# Mutating an antibody Fv against the PI-PLC X-box domain

The target is the PI-PLC X-box domain of mouse inactive phospholipase C-like protein 2.

Target sequence: QDMKQPLSHYFINSSHNTYLIEDQFRGPSDITGYIRALKMGCRSVELDVWDGPDNEPVIYTGHTMTSQIVFRSVIDIINKYAFFASEYPLILCLENHCSIKQQKVMVQHMKKILGDKLYTTSPNMEESYLPSPDVLKGKILIKAK

Starting Fv, with heavy (H:) and light (L:) chains each numbered sequentially: VH: QVQLQESGPGLVKPSETLSLTCTVSGFSSGPIAIHWVRQAPGKGLEWLGVIVEDGDKGYNTPFTSRLTISVDTSKNQFSLKLSSVTAADTAVYYCARRLAGIIRHWGQGTLVTVSS VL: EIVLTQSPDFQSVTPKEKVTITCRASQSVGSNLHWYQQKPDQSPKLLIKHISELLSGIPSRFSGSGSGTDFTLTINSLEAEDAATYYCQQLLLLTSTFGQGTKLEIK

Backbone model:
């Protein structure tokens, strides 16, 4: 789906080795990686979301406990930077590991923070009839893994 | 609806510092990014640098020792300072706003003359 | 640093003729190549973004093409009002470069 997107290589493509990771494989457990990717024009962002403390979902950015960041904070960054470098749609690929309780918190954050940017699909057969990227300008699409 | 206005002195003496301000008005849904471009009389466009409202910035390599670009986010004001100016720095100076990956809006430009 | 070299530097052109301006980048710029028109005493005006996307309000006689390092701006049937200087631009997050410009005059 978004393989070979320019900024999908940000984390995995050795020929474009622009990782922000210092001596840790997945880089600092901080928000700057997402900011940089969005500012560079990536159109797909993967979020590996897990239950966090205080009923706040967290994202692991490197398979270590020191690499988690608050989900809401990443959604804030997405809202701010999604269309900084491009008007074309941004795809959020969610790998959800949250309990049902925290999944509701995820949805609340996405709705409240992204607002009208968040794309809502018709109940029709939209996998065959998704609008072109031009029609979806300024929209953020959610894709489940 | 985005408007850009350059301001500053039109005349600067050699060896002094050229200072310009770009005031940005109008609504923005994300961080503002301002480019500075100049054009010497009868010459082409020369890119000087860029600053994003979040503090990220870049300079054209020949200017890295003399150029400072800054932002005051409380006033939506972007500033350019060019030190140790000579007659070669006489030019029209533009600020221009990046939007969705392109420079869409340009100020009218302001002529700065470097002369004794 | 990426250098953009335009050709020609200057061209005197008969109205209604086709005009081609080239821009060569010292390395690949992907789709980050844009074209501007500048008339005397005016700010530059964006004509084409991302190689070939014509901006709203720009006449359809203007077109852009190319890929990699070689790009072309075409004016299919020159009008008198198209006399101006044209620039290509490469634009990345924290850096940009303009070509040296191509001046078109009417014969």
């Amino acid at each position: 789906q978004d393989m070979k997107q320019p900024l999908s290589h940000y984390f995995i493509n050795s020929s474009h080795n622009t990782y922000l990771i210092e001596d840790q494989f997945r880089g600092p457990s901080d928000i700057t990686g997402y900011i940089r990717a969005l500012k560079m024009g990536c159109r797909s962002v993967e979020l590996d979301v897990w239950d966090g403390p205080d009923n706040e979902p967290v994202i692991y950015t490197g398979h270590t406990m020191t690499s988690q960041i608050v989900f809401r904070s990443v959604i804030d960054i997405i809202n701010k930077y999604a269309f900084f470098a491009s008007e074309y749609p941004l795809i959020l690929c969610l790998e959800n590991h949250c309990s049902i309780k925290q999944q509701k918190v995820m949805v609340q954050h996405m709705k409240k923070i992204l607002g009208d940017k968040l794309y809502t699909t018709s109940p029709n057969m939209e996998e065959s009839y998704l609008p072109s990227p031009d029609v979806l300008k300024g929209k953020i699409l959610i894709k489940a893994k | 609806q985005v408007q850009l206005q350059e301001s500053g002195p039109g005349l600067v003496k050699p060896s002094e510092t050229l200072s310009l301000t770009c005031t940005v008005s109008g609504f923005s849904s994300g961080p503002i990014a301002i480019h500075w471009v100049r054009q010497a009389p009868g010459k082409g466009l020369e890119w000087l640098g860029v600053i994003v409202e979040d503090g990220d910035k870049g300079y054209n390599t020949p200017f890295t020792s003399r150029l400072t670009i800054s932002v005051d986010t409380s006033k939506n004001q972007f500033s350019l300072k060019l030190s140790s100016v000579t007659a070669a720095d006489t030019a029209v100076y533009y600020c221009a706003r990046r939007l969705a990956g392109i420079i869409r809006h340009w100020g009218q430009g302001t002529l700065v003359t470097v002369s004794s | 640093e990426i250098v953009l070299t335009q050709s020609p530097d200057f061209q005197s052109v008969t109205p209604k003729e086709k005009v081609t301006i080239t821009c060569r980048a010292s390395q690949s710029v992907g789709s980050n190549l844009h074209w501007y028109q500048q008339k005397p005493d005016q700010s530059p005006k964006l004509l084409i973004k991302h190689i070939s996307e014509l901006l709203s309000g720009i006449p359809s006689r203007f077109s852009g093409s190319g890929s990699g390092t070689d790009f072309t701006l075409t004016i299919n049937s020159l009008e008198a009002e198209d006399a101006a200087t044209y620039y290509c631009q490469q634009l990345l997050l924290l850096t940009s470069t303009f070509g040296q410009g191509t001046k078109l005059e009417i014969k």

All structures and binding effects here are computed predictions, not measurements.

## Round 1: H:Gly30Asp, H:Ala100Arg

Do these mutations reduce binding to the target? No, predicted binding holds, and the starting design remains the reference, the best design so far.

H:Ala100 makes a backbone hydrogen bond with target Phe84. Arginine gives this up and lies against target Phe83 and Glu87, perhaps an even trade. Position H:30 stays peripheral, grazing target Phe83 instead of Lys80.

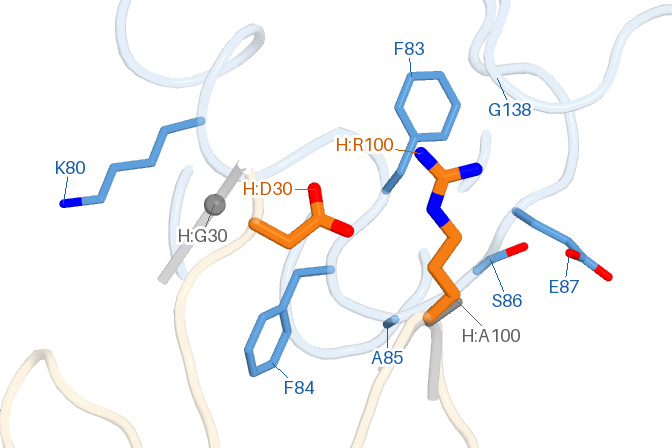
H:Ala100Arg and H:Gly30Asp with target Lys80, Phe83, Phe84 and Glu87; old side chains are gray, new ones orange and target residues blue. Each close-up shows one of several predicted models, with close polar atoms joined by dashes; the text counts only contacts that most of the models share.

## Round 2: H:Ser29Thr, H:Ala100Gly

After these mutations, how well does the Fv bind? Probably far less well than the reference, so both are dropped.

H:Ser29 has no stable target contact to lose, while H:Ala100 bonds to the backbone of target Phe84. The variant cannot be placed reliably on the target, so contacts cannot explain the loss.

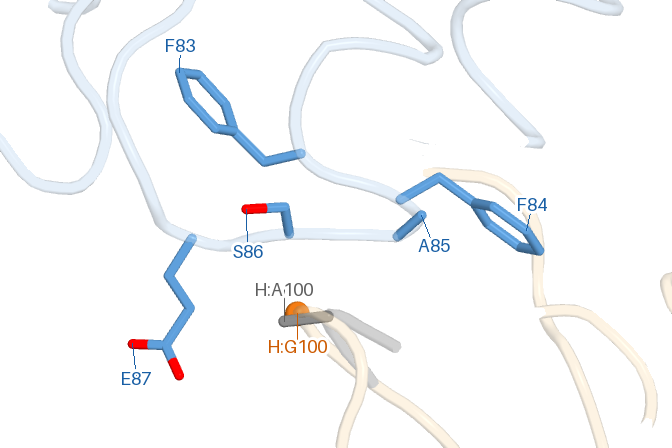
H:Ala100Gly with target Phe83 through Glu87.

## Round 3: H:Pro31Val, H:Arg98Gln, H:Ala100Arg, L:Leu93Pro

True or false: this variant binds less tightly than the reference? False; predicted binding is roughly equal, and the reference stays.

Unlike proline, valine has a backbone NH to donate. H:Val31 gains a backbone hydrogen bond with target Lys80 and adds Phe84 to its packing on Lys80 and Tyr81. H:Gln98 bonds to the backbone of target Phe84, which the arginine only brushed. Losses may offset these gains: H:Arg100 trades the bond with target Phe84 for contact with Glu87, and L:Pro93 leaves Phe84 for Met40.

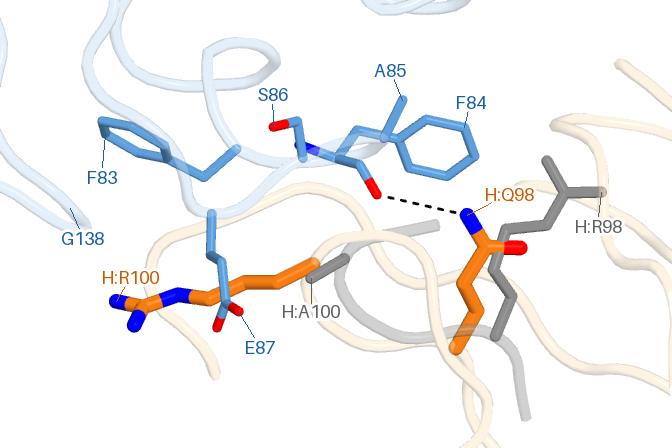
H:Ala100Arg and H:Arg98Gln with target Phe83 through Glu87.

## Round 4: H:Arg98Gln, H:Ala100Gly, L:Val29Ile, L:Leu93Tyr

Is this version a better binder than the reference? No, it is predicted to be poorer and is set aside.

H:Gly100 bonds to the backbones of target Phe83 and Phe84, so glycine here does not by itself prevent docking. H:Gln98 only skims target Phe84, L:Tyr93 exchanges Phe84 for Met40, and L:Ile29 stays off the interface. H:Asp54 loses its hydrogen bond to target Tyr81. The losses may outweigh new salt bridges from H:Glu53 to target Lys80 and H:Arg104 to target Glu87.

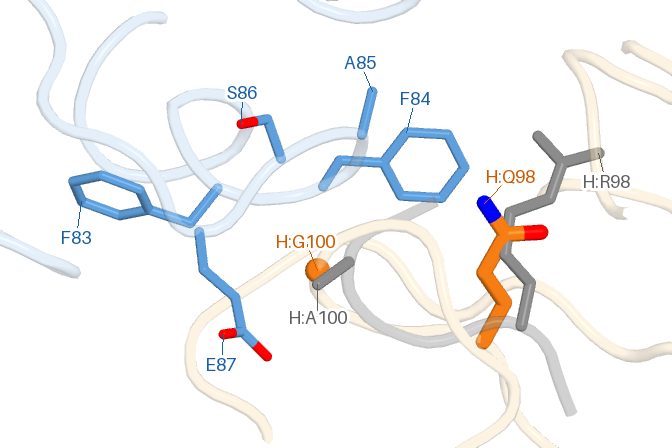
H:Ala100Gly and H:Arg98Gln with target Phe83 through Glu87.

## Round 5: H:Arg98Gln, H:Ala100Arg, L:Ile51Ala

Is binding lower or higher after these mutations? Lower, by prediction, so the reference stands.

H:Gln98 bonds to the backbone of target Phe84, while H:Arg100 gives up that backbone to rest on Phe83 and Glu87. L:Leu93 loses its packing on target Lys39. Position L:51 has no lasting target contact either way; shrinking it might loosen its loop, but the contacts do not settle the cause.

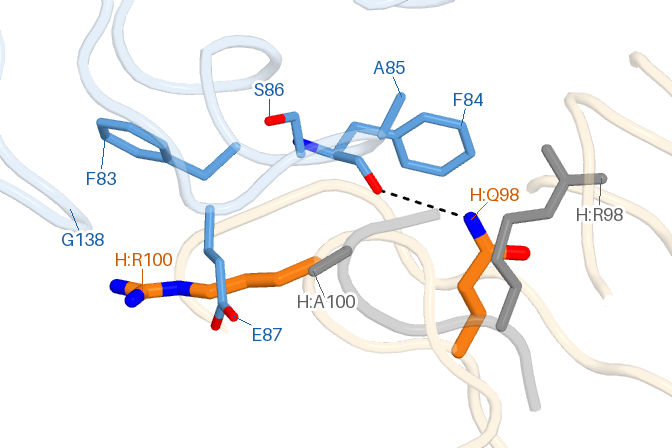
H:Ala100Arg and H:Arg98Gln with target Phe83, Phe84, Glu87 and Gly138.

## Round 6: H:Pro31Val, H:Leu99Thr, H:Ala100Arg, L:Leu55Met

Does this set reduce binding? No, it increases predicted binding, and all four mutations enter the new reference.

H:Val31 again gains a backbone bond with target Lys80. This time H:Arg100 keeps the backbone bond with target Phe84, adds one with Phe83, and packs against Phe83 and Glu87. H:Arg104 also pairs with that glutamate. H:Thr99 now just reaches target Phe84, and L:Met55 stays out of contact. Fuller backbone pairing with the target loop may explain the gain, though no single mutation is isolated.

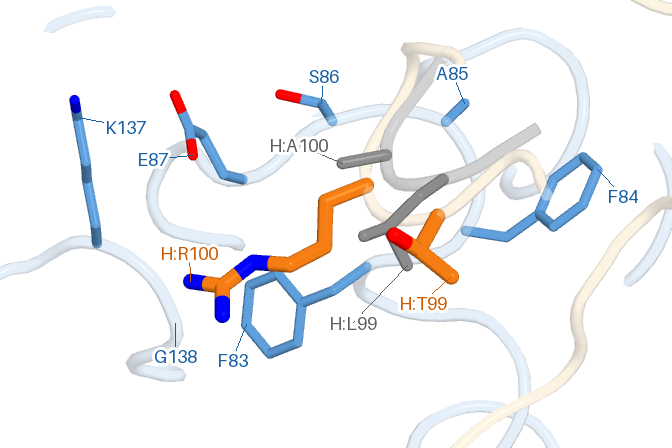
H:Ala100Arg and H:Leu99Thr with target Phe83, Phe84, Glu87 and Lys137.

## Round 7: H:Gly30Asp, H:Ala33Val, L:Leu93Pro

How well does the Fv bind after these mutations? Probably slightly better than before, and it becomes the reference.

Where glycine only grazed target Lys80, H:Asp30 forms a salt bridge with Lys117, to which H:Ser29 also hydrogen-bonds. H:Glu53 pairs with target Lys80, and L:Glu53 with target Lys137. H:Val33 and L:Pro93 retain packing on target Phe84, though the proline loses Lys39 and Met40. H:Arg100 and H:Gly101 lose their backbone bonds with target Phe84, which may limit the benefit of the new charge pairs.

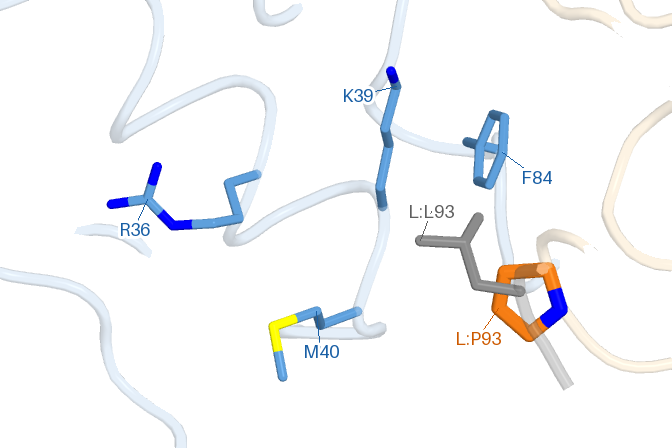
L:Leu93Pro with target Arg36, Lys39, Met40 and Phe84.

## Round 8: H:Asp30Gln, H:Arg100Leu, H:Gly101Trp

True or false: this variant binds less tightly than the reference? True, it is predicted to bind far less tightly and is discarded.

No reliable complex emerges. Glutamine removes the charge facing target Lys117, and leucine the charge beside target Glu87. H:Gly101 lies close along target Phe83 through Ser86, where tryptophan may not fit.

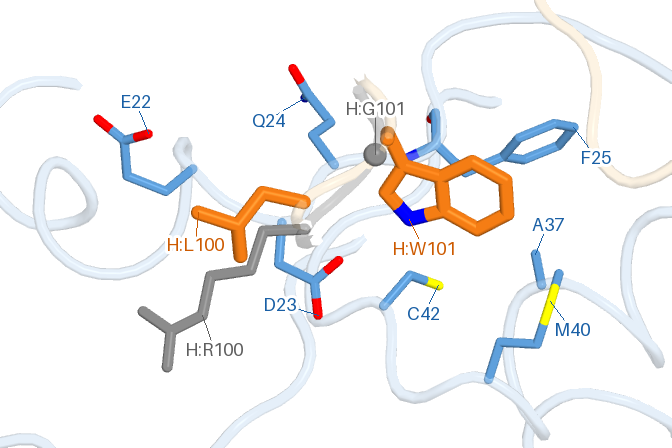
H:Gly101Trp and H:Arg100Leu with target Glu22 through Phe25, the old binder overlaid on the new pose.

## Round 9: H:Asp54Tyr, H:Arg100Trp, H:Gly101Met

Do these mutations make a better binder than the reference? No, a much poorer one is predicted, and none is kept.

The binding geometry becomes uncertain. In the reference, H:Asp54 pairs with target Lys39 and hydrogen-bonds to Tyr81; neutral tyrosine cannot replace that salt bridge. Tryptophan and methionine may also crowd the target loop around Phe83.

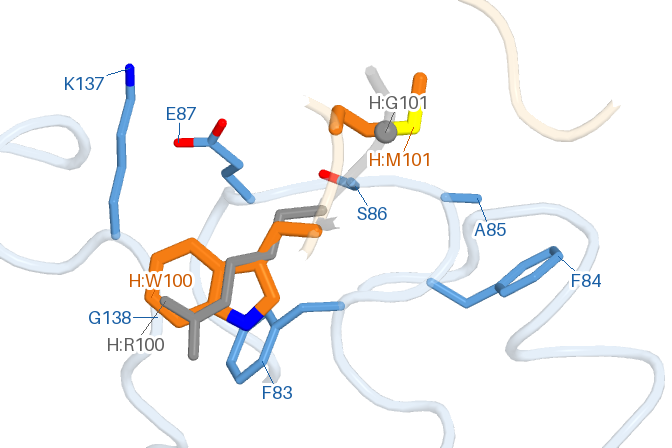
H:Arg100Trp and H:Gly101Met with target Phe83 through Glu87.

## Round 10: H:Val31Trp, H:Asp54Ser

Is binding lower or higher after this pair? Computed binding is far lower, leaving the reference unchanged.

H:Val31 fits against target Lys80 and Tyr81, where tryptophan may be too large. Serine lacks the charge with which H:Asp54 holds target Lys39. Without a trustworthy pose, either explanation remains an inference.

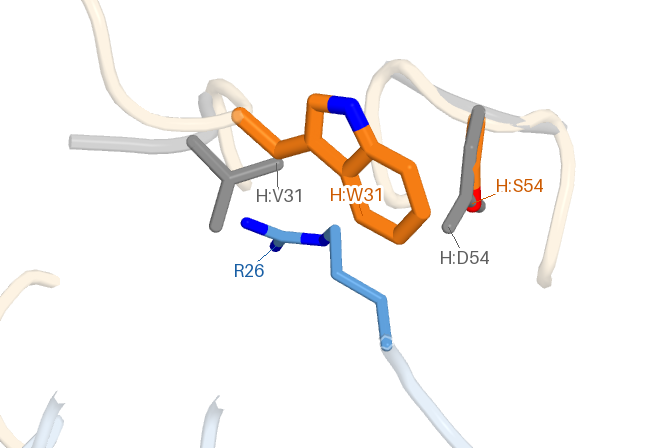
H:Val31Trp and H:Asp54Ser with target Arg26, the old binder overlaid on the new pose.

## Round 11: H:Val31Pro, H:Arg98Gln

Does this pair reduce binding? No, modelled binding holds, and the reference is retained.

Proline loses the backbone bond with target Lys80 but adds packing on Phe84, while H:Gln98 touches Phe84 less than arginine did. The salt bridges to target Lys117 and Lys80 disappear. Possibly in compensation, H:Gly101 regains its backbone bond with target Phe84, and L:Pro93 reaches target Met40.

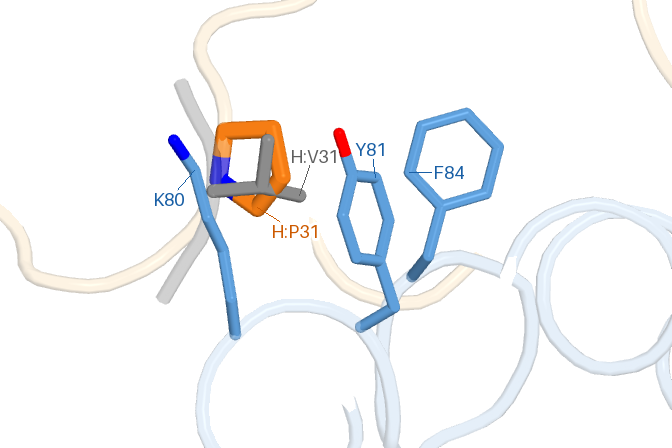
H:Val31Pro with target Lys80, Tyr81 and Phe84.

## Round 12: H:Ser29Val, H:Val52Tyr

After these mutations, how well does the Fv bind? Probably much less well than the reference, so neither is carried forward.

The model finds no convincing placement. Valine lacks the hydroxyl of H:Ser29, a hydrogen-bond partner of target Lys117. H:Val52 sits against target Phe84, and a tyrosine might crowd that ring.

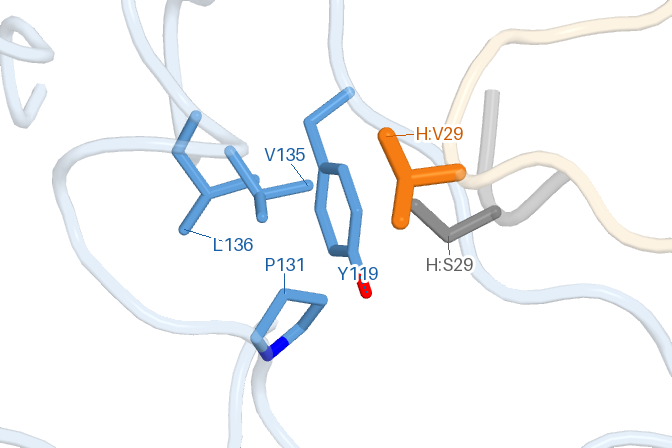
H:Ser29Val with target Tyr119, Pro131, Val135 and Leu136, the old binder overlaid on the new pose.

## Round 13: H:Lys57Thr, H:Arg98Gln

True or false: this variant binds less tightly than the reference? False; it is predicted to bind more tightly and becomes the new reference.

H:Gln98 replaces arginine's packing on target Phe84 with a hydrogen bond to its backbone, a role that suits an amide. H:Gly101 bonds to that backbone again, and H:Val52 adds contact with target Lys39, although H:Arg100 and L:Pro93 lose some packing. Position H:57 makes no steady target contact, but may still contribute: earlier variants containing H:Gln98 brought no gain.

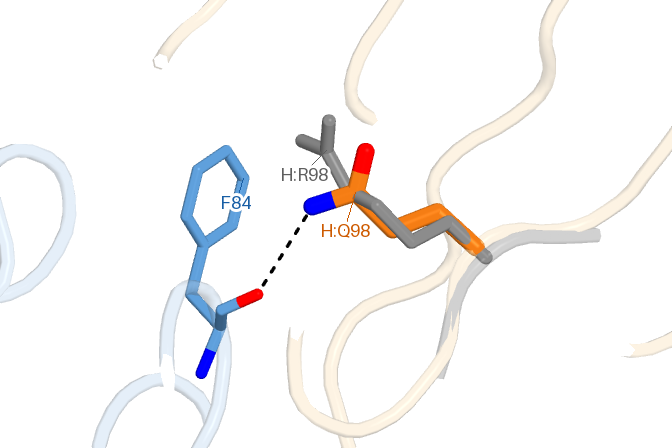
H:Arg98Gln with target Phe84.

## Round 14: H:Ser29Thr, H:Val31Trp, H:Val33Leu, H:Val52Tyr

Is this version a better binder than the reference? No, it is expected to be far poorer and is dropped.

H:Val31 rests on target Lys80 and Tyr81, while H:Val33 and H:Val52 meet target Phe84. Enlarging all three may overfill the interface, and threonine may disturb the bond from H:Ser29 to target Lys117. No dependable pose is available to check this.

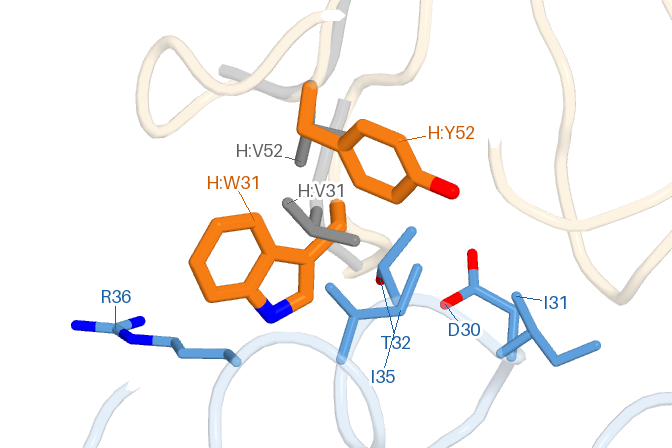
H:Val31Trp and H:Val52Tyr with target Asp30, Ile31, Ile35 and Arg36, the old binder overlaid on the new pose.

## Round 15: H:Val31Glu, H:Asp56Trp, H:Arg104Lys, L:Lys49Ala

Is binding lower or higher after this set? It is predicted to be much lower, and the reference stays.

The docking is again uncertain. The mutations remove the charges pairing H:Asp56 with target Lys39 and L:Lys49 with target Glu87. H:Lys104 keeps its charge but may reach Glu87 differently, and H:Glu31 puts an acid where valine packed against target Lys80 and Tyr81.

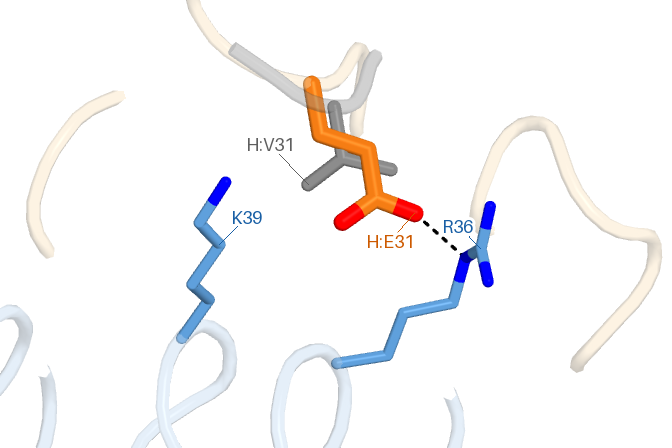
H:Val31Glu with target Arg36 and Lys39, the old binder overlaid on the new pose.

## The resulting design

The best design comes from round 13 and is predicted to bind far better than the start. It carries H:Gly30Asp, H:Pro31Val, H:Ala33Val, H:Lys57Thr, H:Arg98Gln, H:Leu99Thr, H:Ala100Arg, L:Leu55Met and L:Leu93Pro.

Final Fv: VH: QVQLQESGPGLVKPSETLSLTCTVSGFSSDVIVIHWVRQAPGKGLEWLGVIVEDGDTGYNTPFTSRLTISVDTSKNQFSLKLSSVTAADTAVYYCARQTRGIIRHWGQGTLVTVSS VL: EIVLTQSPDFQSVTPKEKVTITCRASQSVGSNLHWYQQKPDQSPKLLIKHISELMSGIPSRFSGSGSGTDFTLTINSLEAEDAATYYCQQLLPLTSTFGQGTKLEIK

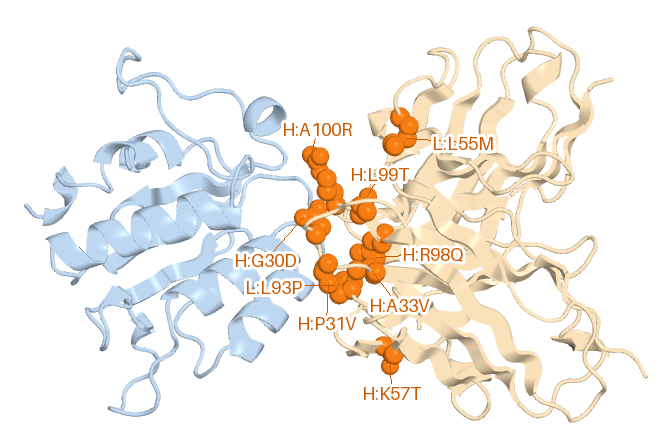
The whole final complex, with the target pale blue, the binder pale orange and side chains that differ from the start as orange spheres.

## What this target wants from a binder

The predictions favor hydrogen bonds to the target's loop backbone at Phe83 and Phe84, supplied by H:Gln98, H:Arg100 and the small H:Gly101. They also favor compact hydrophobic side chains: H:Val33 and H:Val52 against target Phe84, and H:Val31 against target Lys80 and Tyr81.

Around this center, they favor complementary charges. H:Asp54 and H:Asp56 meet target Lys39, H:Glu53 meets target Lys80, and H:Asp30, supported by H:Ser29, meets target Lys117. Basic H:Arg104 and L:Lys49 face target Glu87.

The predictions disfavor bulky residues at H:31, H:52 and H:101, replacing H:Ser29, and removing the acids that face target Lys39. These mutations always came in combinations, so each warning reflects a pattern rather than an isolated effect.